# Reading a minibinder interface on an oxidoreductase-like protein, residue by residue

The target is an oxidoreductase-like protein from Dikarya.

Target sequence: MPYDANTTGTALAADYASQIANKTILTTGVSQKSLGGAFVTTLASASPALLILAGRSVAKIEETAEAIRAVVPNVPIRILELDLADKKSVRKAAATVLAWDDVPGIDVLMNNASIITNEYKTIDGVEQQFAVNHLGPFLFTNLVLPKVLAVKGRVVNVASEGHRFSNVRFMDLNFEDGKIYEKWRAYGQSKTATMLFSLALARRLGGRGLVTNSLHPGTILTPMASDMDLAVETEQLKAIDQYIGYYPKKPVMLKTLDQGVATHMFAAFEPGLKDHNGAFLIDCHVADPFVEFVTPWATSEVEAEKLWRLSEELVGEKFNW

Starting binder: MSEVIKAFRKPYEKYTGEELDEEVLEELTELYDSGKTDEMYELLDEQGLLDNFMEFLMVLDSI

Predicted starting complex, target first:
């Protein structure tokens, strides 16, 4: 059945009920009213074996868990403290997951957590959007991969059309130590890295049954946007788009939150995606570069391999899959 | 009022210095909540708001 920008997560939970049933799904970034919160809430009624809710604020995760149980009282939920800005926290969280003898596999790892910020700051010498949006998930995913591979599971990486704002700046990740930092370009670099990470994972592990995709969720109001000065953001965004020559080819469609998680559902459970491993998804389909904006820098196999090697160097560990 | 209409209202009024009509906001909310997107865009256009609303949507789409 063809899906599109109007498709809802609720409709896909029904269509994918057999793919969701008895599955273990780990999701990062699950605060209430976020896309991750809506994703896990939508899954809860389709009888998953376990929802693992991961994030840095246990209190906020508990609020989401309470909201889910108000609708589906018996859904199994486990909370995982995970701060993607902190490599020690990432390693501890991964070790915790690997030690759960009652969780032999992870059928879906949904890397949904993200930040965007005007503040130039580094974490272990790396600009913080790149560190949190890419390096944290890179390390966590690689460390828990034995449990994903055990069930021929999926890794889903939530990216953005904002990837258009920058390639990975291999010679200058930190924007000249912040001197030329601009929020949207740094965000774009991190989301390009997210797309390249899916491509590299698919190439390295597709032969072992891993299915992995990146996605853009669409145009949705989330807590991430609600505190922005949108007049300022509009001026900054227009300046970058003018420079890169971005001209939208189709109308932007405002989505409800339920529509906003449909592509998450599609990425996690659509059986046909094994034939499109590593692809970028939009509106519940594989993005068509002739009609959707997908940049060459976010789909380059050479840059994906360079990024993998750089990421290993930056986290201090090699992952030889 | 829907969260999306609230989120548009604040930056519009800050940027233009003009207050949006409450009756227009209520109608926009009803059209949005009913999924009547084409009628919502027609109302926005009639009120001279469409260009600003589309700029707002482009910010959302880039996150």
């Amino acid at each position: 059945m063809p899906y599109d920008a109007n498709t809802t997560g609720t409709a896909l939970a029904a269509d994918y009920a057999s793919q969701i049933a008895n599955k273990t799904i780990l999701t990062t970034g699950v605060s209430q009213k976020s896309l991750g919160g809506a994703f896990v809430t939508t899954l809860a009624s389709a009888s998953p074996a376990l929802l693992i809710l991961a994030g840095r604020s246990v209190a906020k995760i508990e609020e989401t868990a309470e909201a889910i149980r108000a609708v589906v009282p018996n859904v199994p939920i486990r909370i995982l403290e995970l701060d993607l800005a902190d490599k020690k926290s990432v390693r501890k969280a991964a070790a915790t997951v690997l030690a759960w003898d009652d969780v032999p596999g992870i059928d879906v790892l949904m890397n949904n957590a993200s930040i965007i910020t005007n503040e130039y700051k580094t974490i272990d010498g790396v600009e913080q959007q790149f560190a949190v949006n890419h390096l944290g998930p890179f390390l966590f995913t690689n460390l828990v991969l034995p449990k994903v591979l055990a069930v021929k599971g999926r890794v889903v990486n939530v990216a953005s059309e904002g990837h258009r704002f920058s390639n990975v700046r291999f010679m200058d990740l930190n924007f000249e130590d912040g001197k030329i930092y601009e929020k949207w370009r740094a965000y774009g670099q991190s989301k390009t890295a997210t797309m390249l990470f899916s491509l590299a994972l698919a190439r390295r592990l597709g032969g072992r049954g891993l299915v992995t995709n990146s996605l853009h969720p669409g145009t949705i109001l989330t807590p991430m946007a609600s505190d922005m000065d949108l007049a300022v953001e509009t001026e900054q965004l227009k300046a970058i788009d003018q420079y890169i020559g971005y001209y939208p080819k189709k109308p932007v469609m405002l989505k409800t939150l339920d529509q906003g998680v449909a592509t998450h559902m599609f990425a996690a459970f659509e059986p046909g995606l094994k034939d499109h491993n590593g692809a970028f998804l939009i509106d519940c389909h594989v993005a068509d570069p002739f009609v959707e904006f997908v940049t060459p820098w976010a789909t380059s196999e050479v840059e994906a391999e360079k990024l993998w090697r750089l990421s290993e160097e930056l986290v201090g560990e090699k992952f030889n899959w | 009022m829907s969260e999306v209409i609230k989120a548009f209202r604040k930056p519009y009024e800050k940027y233009t210095g003009e207050e949006l009509d409450e009756e227009v906001l209520e109608e926009l909310t009803e059209l949005y909540d009913s999924g009547k997107t084409d009628e919502m865009y027609e109302l926005l256009d009639e009120q001279g708001l469409l260009d600003n609303f589309m700029e707002f949507l482009m910010v959302l789409d880039s996150i």

Every structure and every effect on binding described here is computed by a structure prediction model, not measured.

## The end of helix 4: positions 62, 61 and their neighbors

The S62H variant is thought to leave this binder much less able to bind the target. The starting design is the current lead, and it stays so. Its Ser62 sits near the end of the binder's helix 4. The side chain hydrogen-bonds to the target's Arg164 and packs on the target's Phe165 and Trp184, while the backbone hydrogen-bonds to Ser160. With histidine, the model no longer places the interface with confidence, so there are no new contacts to read. Histidine is much larger than serine, and the likely problem is a lack of room.

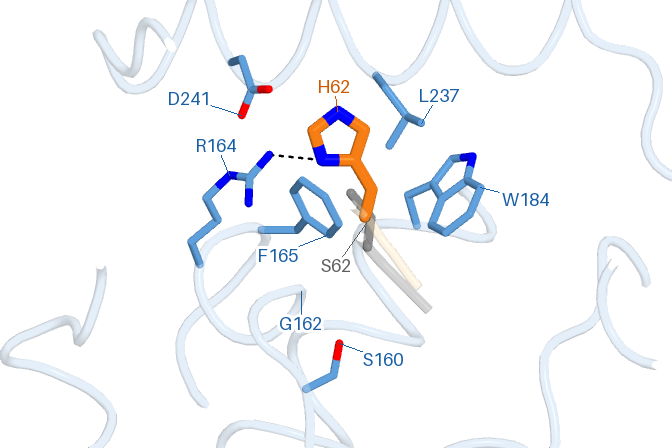
Close-up of S62H, with the old side chain in gray, the new one in orange and the target's residues, including Arg164, Phe165 and Trp184, in blue. Dashes in these pictures mark polar contacts in a single prediction; only those that persist from model to model count as bonds in the text.

Model output for S62L: impaired binding to the target, a plain predicted loss rather than a large one. The lead is unchanged. The swap replaces the same Ser62, with its links to the target's Ser160, Arg164, Phe165 and Trp184. Leucine might look like a good partner for Phe165 and Trp184, but the predicted placement is again unreliable. Leucine is bulkier than serine and cannot hydrogen-bond to Arg164 through its side chain; either could contribute.

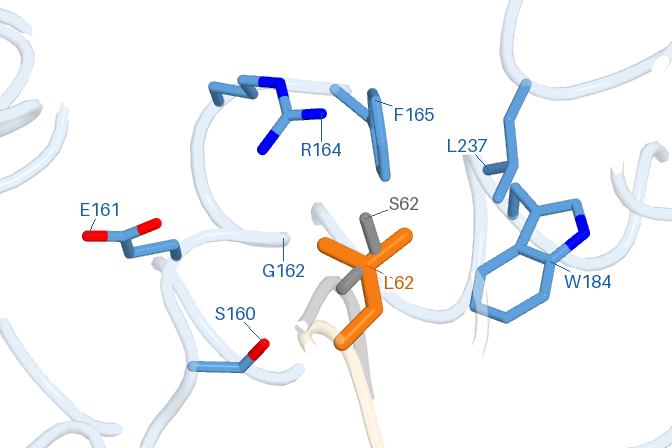
Close-up of S62L beside the target's Ser160, Arg164, Phe165 and Trp184.

Swap set L57T + D61S + S62M, judged against the current lead: it is predicted to underperform it. The starting design is kept. In it, the binder's Leu57 packs on the target's Thr219, Val252 and Leu254. Asp61 hydrogen-bonds to His216 and Thr219 and packs on Thr219 and Val252, and Ser62 makes the contacts already described. None of the three replacements can be placed with confidence. The set trades a greasy residue for a small polar one at 57 and brings a long side chain to 62, but nothing here separates the three effects.

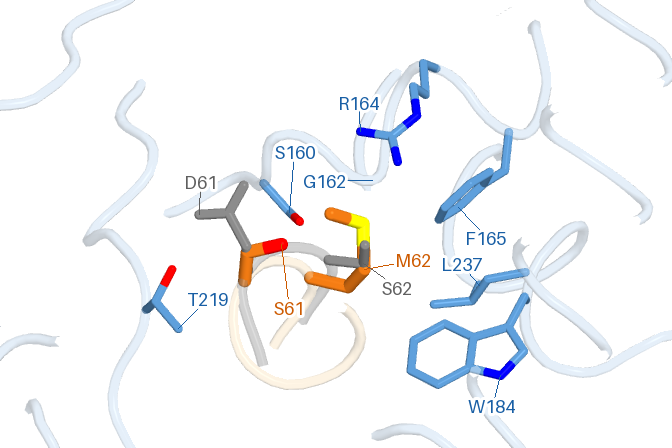
Close-up of S62M and D61S, with the target's Arg164, Phe165, Trp184 and Thr219 among the residues drawn.

The D61Y variant is thought to leave this binder much less able to bind the target, so the lead does not change. Asp61 is one turn from the end of the binder's ordered contacts on helix 4, with hydrogen bonds to the target's His216 and Thr219 and packing on Thr219 and Val252. The model finds no dependable arrangement for the tyrosine. Its large ring probably crowds a place that a compact side chain had filled.

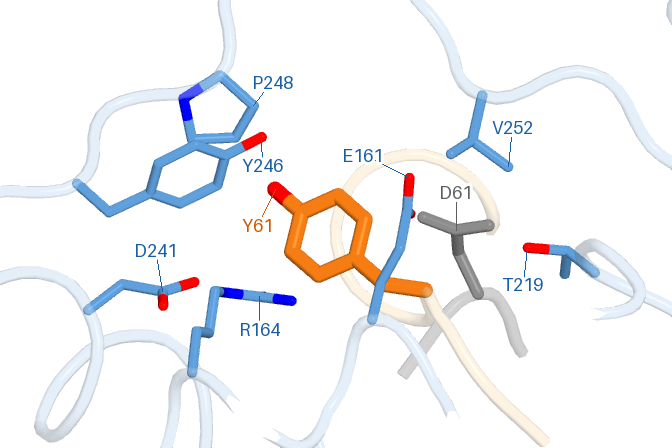
Close-up of D61Y, with the target's Glu161, Arg164, Thr219 and Val252 among the residues drawn.

Model output for E55L + L60P + S62D: strongly impaired binding to the target. The lead stands. Before the swaps, the binder's Glu55 packs on the target's Thr234 and forms a salt bridge with Lys238, Leu60 packs on Thr219 and Leu221, and Ser62 holds its usual place. Afterwards, no contact at these positions can be trusted. Proline tends to disrupt a helix, and position 60 lies within one, so L60P may contribute; the set cannot show how much.

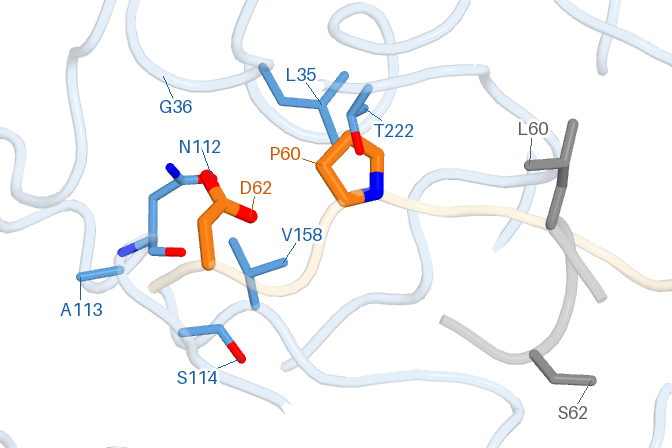
Close-up of S62D and L60P, the variant laid onto the earlier design's pose, with the target's Leu35, Asn112, Val158 and Thr222 among the residues drawn.

Swap set E3D + S62D, judged against the current lead: it is predicted to underperform it, and the starting design is retained. The binder's Glu3, on helix 1, only grazes the target's Leu221, and aspartate keeps its charge on a shorter side chain. Ser62 has far more contacts at stake. An aspartate there might be expected to suit the target's positive Arg164, yet the model gives no confident placement for either new residue. The contacts do not explain why, and the two swaps are not tested apart.

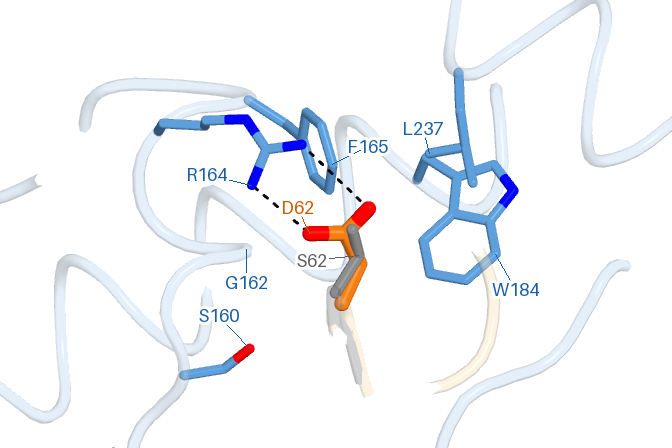
Close-up of S62D beside the target's Ser160, Arg164, Phe165 and Trp184.

## The outer face of helix 4: positions 58, 61 and 55

The M58V variant is thought to leave this binder about as able to bind the target as before. With no gain, the starting design remains the lead. The binder's Met58 packs on the target's Pro248 and Val252. Valine, which is shorter, makes only light contact with Arg164, Leu237 and Val252, while the binder's Tyr32 picks up packing on Thr256. Both side chains are nonpolar, which may be why the exchange costs little.

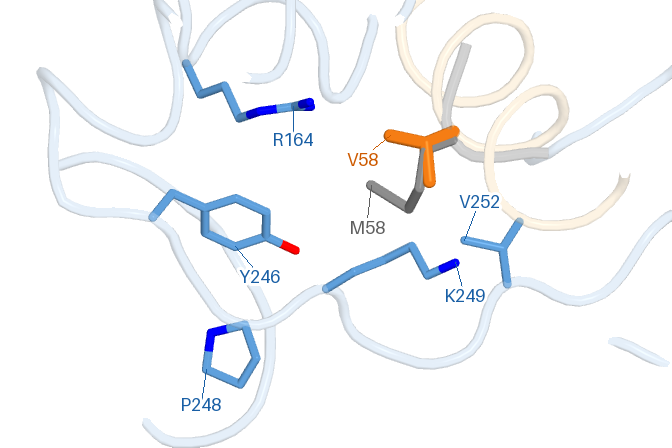
Close-up of M58V, with the target's Arg164, Pro248 and Val252 among the residues drawn.

Model output for D61S: essentially unaltered binding to the target, and no change of lead. Here the swap stands alone. The listed hydrogen bonds from the binder's Asp61 to the target's His216 and Thr219 disappear, but Ser61 still packs on Thr219 and Val252. Elsewhere, the binder's Tyr15, Tyr32 and Phe56 gain packing on Leu230, Thr256 and Met228. In exchange, the salt bridge from Glu55 to Lys238 goes, as does packing by Leu57 on Thr219 and by Met58 on Pro248. Serine is small like aspartate, so it probably fits the same space.

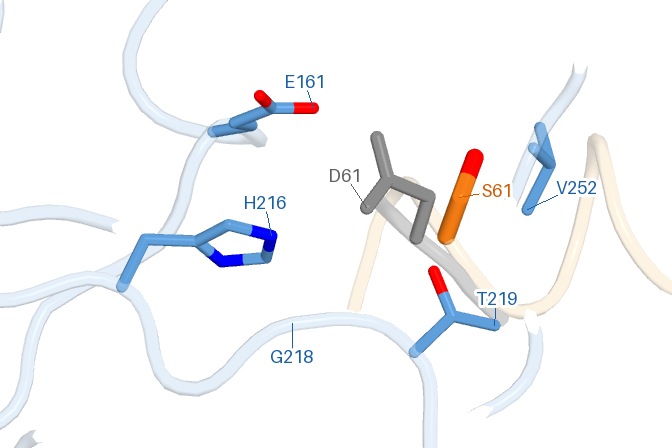
Close-up of D61S beside the target's Glu161, His216, Thr219 and Val252.

Swap set E55L, judged against the current lead: it is predicted to outperform it, and it becomes the new lead. The binder's Glu55 had packed on the target's Thr234 and paired its charge with Lys238. Leu55 gives up the salt bridge and keeps the packing. The binder's Pro11, Tyr15 and Tyr32 also gain packing on Met228, Leu230 and Thr256, while Met58 loses Pro248 and Ile63 loses Met224 and Met228. A nonpolar side chain seems to suit this spot better than a charged one, perhaps because it need not give up water to pack. The same swap appeared earlier in a losing set, which points to its companions there, or to the combination, as the source of that loss.

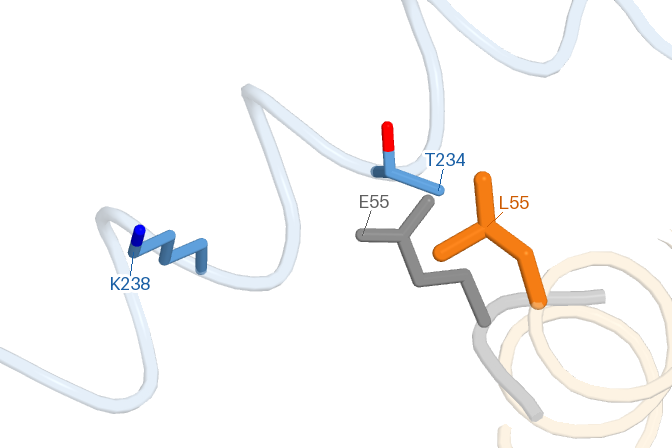
Close-up of E55L beside the target's Thr234 and Lys238.

The N52V + M58Y + S62A variant is thought to leave this binder better able to bind the target, and all three swaps carry forward on top of E55L. The binder's residue 52 lightly touches the target's Leu230 both before and after. In the previous lead, Met58 packs on Thr234. Tyr58 packs on Thr234, Leu237 and Lys238, and its side chain hydrogen-bonds to the backbone of Leu237 and Lys238 and to Asp241. Ala62 keeps Ser62's packing on Phe165, Trp184 and Leu237, though the backbone hydrogen bond to Ser160 drops out. Tyrosine's mix of ring and hydroxyl offers a plausible reason for the gain, but the three swaps share the credit.

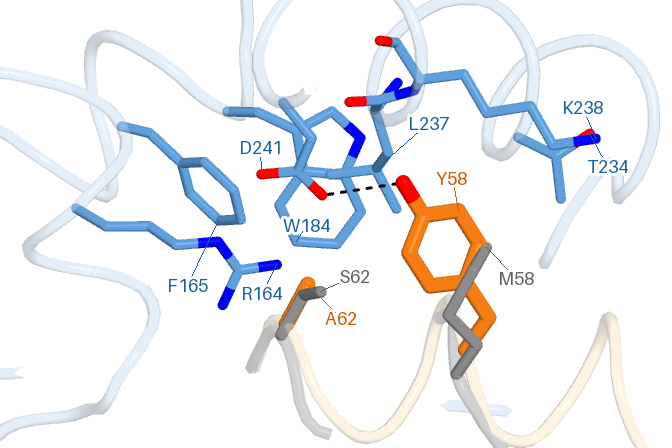
Close-up of S62A and M58Y, with the target's Phe165, Trp184, Leu237, Lys238 and Asp241 among the residues drawn.

## The tail of the binder, and helix 1 across from it

Model output for I63L: nearly unaltered binding to the target, so the lead stays put. The binder's Ile63 lies in the loop after helix 4. Its backbone hydrogen-bonds to the target's Ser160 and Tyr187, and its side chain packs on Trp184. Leu63 keeps all of this and adds packing on Ile116 and Met228. The binder's Asp61 regains a hydrogen bond to His216, and Pro11 loses Met228. Isoleucine and leucine match in size and polarity, which fits the small effect.

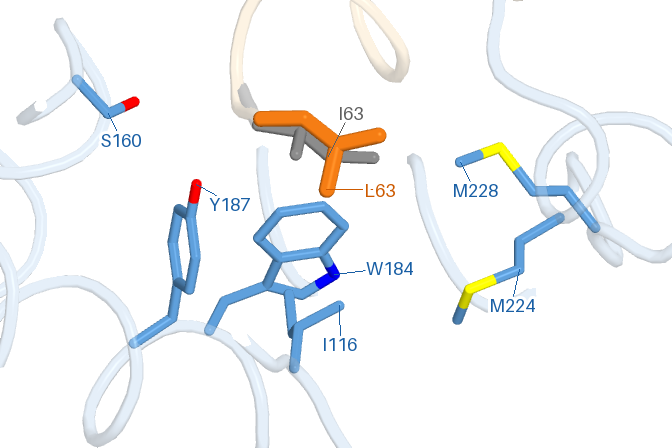
Close-up of I63L, with the target's Ile116, Trp184, Tyr187 and Met228 among the residues drawn.

Swap set K10A + A62Y, judged against the current lead: it is predicted to underperform it, and neither swap is kept. The binder's Lys10, on helix 1, grazes the target's Ser226 and Asp227; Ala10 grazes only Ser226. Tyr62 makes many more contacts than Ala62 did, packing on Glu161, Gly162 and Arg164 as well as Phe165, Trp184 and Leu237, and hydrogen-bonding to Arg164. Its backbone also bonds to Ser160 and Tyr187. Meanwhile, the binder's Tyr58 loses its hydrogen bonds to the backbone of Leu237 and Lys238, and Tyr32 loses its bond to the backbone of Lys255. The larger residue at 62 may disturb these neighbors, so a longer contact list need not mean a better predicted fit.

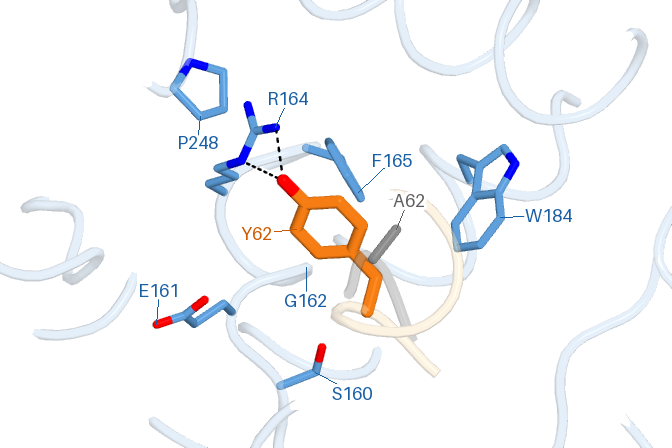
Close-up of A62Y, with the target's Glu161, Arg164, Phe165 and Trp184 among the residues drawn.

The Y41E + A62F variant is thought to leave this binder less able to bind the target, and the lead holds. The binder's Tyr41, on helix 3, lightly touches the target's Val252 and Leu254, and Glu41 has no lasting contact at all. Phe62 packs on the same six target residues that Tyr62 reached. However, the backbone of Ile63 loses its hydrogen bonds to Ser160 and Tyr187, and Tyr58 loses its bond to the backbone of Lys238. Bulk at 62 again looks like a plausible cause, though Y41E may share in the loss.

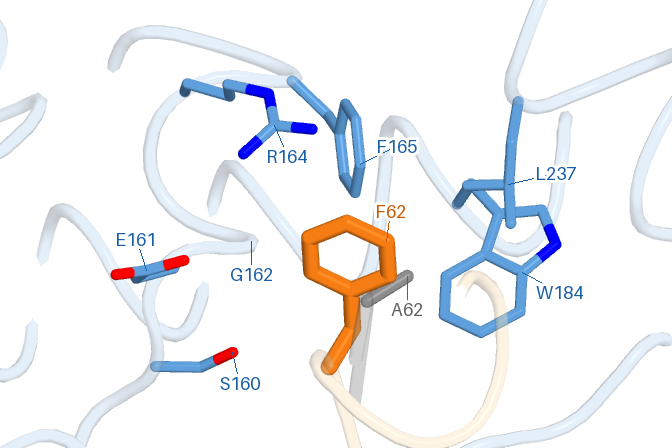
Close-up of A62F, with the target's Glu161, Arg164, Phe165 and Trp184 among the residues drawn.

Model output for P11L + A62I: strongly impaired binding to the target. The lead is untouched. The binder's Pro11, on helix 1, packs on the target's Ser226, Met228 and Leu230, whereas Leu11 keeps only Leu230. Ile62 gains packing on Glu161, Gly162 and Tyr187 and backbone hydrogen bonds to Ser160 and Tyr187. Against that, Tyr32 loses its bond to the backbone of Lys255, and Phe56 loses Leu221 and Ala225. The extra size at 62 may again be a burden, but the contacts do not say how much of this large drop belongs to each swap.

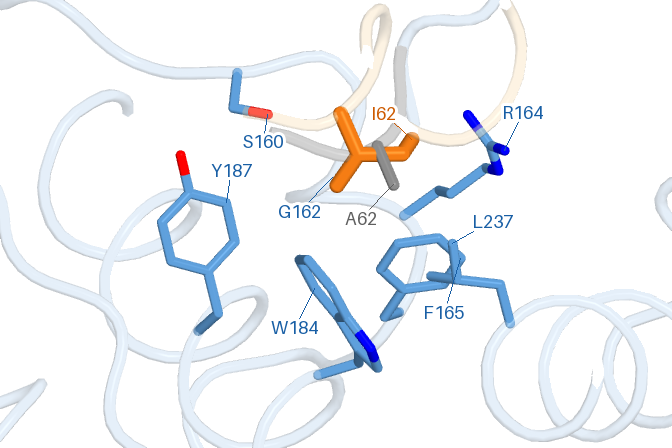
Close-up of A62I, with the target's Phe165, Trp184, Tyr187 and Leu237 among the residues drawn.

## Helix 2 and the middle of helix 4: positions 32 and 56

Swap set Y32F + F56L, judged against the current lead: it is predicted to outperform it, and both swaps are adopted. The binder's Tyr32, on helix 2, packs on the target's Leu254 and hydrogen-bonds to the backbone of Lys255. Phe32 gives up that bond and packs on Leu254, Lys255 and Thr256. On helix 4, Phe56 had packed on Leu221, Ala225, Met228 and Leu230, and the smaller Leu56 keeps only Leu230. Elsewhere, the binder's Lys10 gains Ser226, Leu57 gains Thr219, and Asp61 gains a hydrogen bond to His216 while no longer sitting close to the like-charged Glu161. Both new residues are nonpolar, which suits these mostly greasy surroundings, but the pair cannot be split.

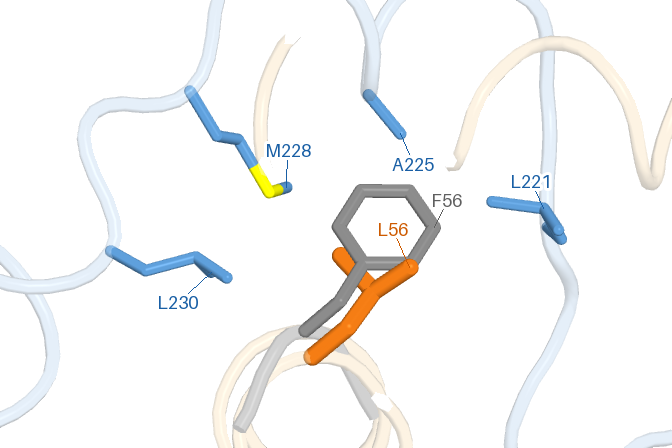
Close-up of F56L beside the target's Leu221, Ala225, Met228 and Leu230.

## The finished interface

This last lead is the best design overall, and it is predicted to bind far better than the starting one. It carries Y32F, N52V, E55L, F56L, M58Y and S62A.

Final binder: MSEVIKAFRKPYEKYTGEELDEEVLEELTELFDSGKTDEMYELLDEQGLLDVFMLLLYVLDAI

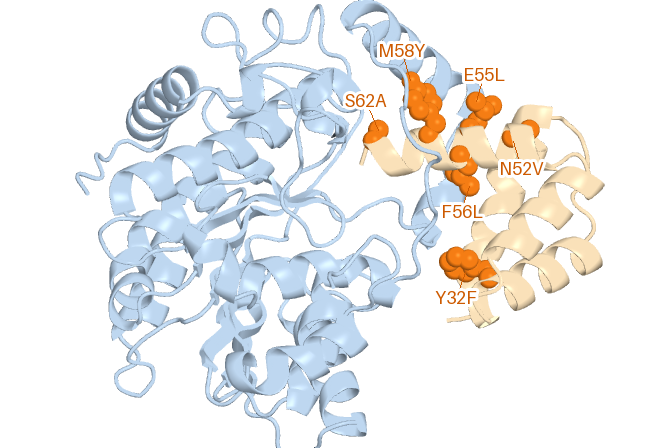
The whole final complex, with the target in pale blue, the binder in pale orange and the side chains that differ from the start shown as orange spheres.

## What this target wants from a binder

The predictions favor a binder that lays helix 4 along the target, with helices 1 and 2 supporting it. Position 62 gives the most consistent lesson: keep it small. Serine and alanine both appear in leads, beside the target's Phe165 and Trp184. Histidine and leucine lose on their own, and methionine, aspartate, tyrosine, phenylalanine and isoleucine all sit in losing sets, though their companions may share the blame.

Position 61 accepts aspartate or serine, near the target's His216 and Thr219, but not tyrosine. Position 55 favors leucine over glutamate, even at the cost of a salt bridge to Lys238. Position 58 tolerates methionine or valine, and tyrosine there belongs to a winning set, with hydrogen bonds around Leu237, Lys238 and Asp241 that plausibly help. At position 63, isoleucine and leucine serve about equally well against Trp184.

Phenylalanine at 32, facing Leu254 to Thr256, and leucine at 56, facing Leu230, are favored as a pair. The binder's Leu57, Val59 and Leu60 supply nonpolar packing in the final model; polar or helix-breaking swaps at 57 and 60 appear only in losing sets, so caution there is sensible but unproven. On helix 1, Pro11 packs on Ser226 and Leu230, and Lys14 pairs its charge with Asp229. Lys14 was never varied, and Pro11 only alongside another swap.

Above all, avoid judging a swap by how many contacts it adds. Large residues at 62 gain plenty and are still predicted to bind less well.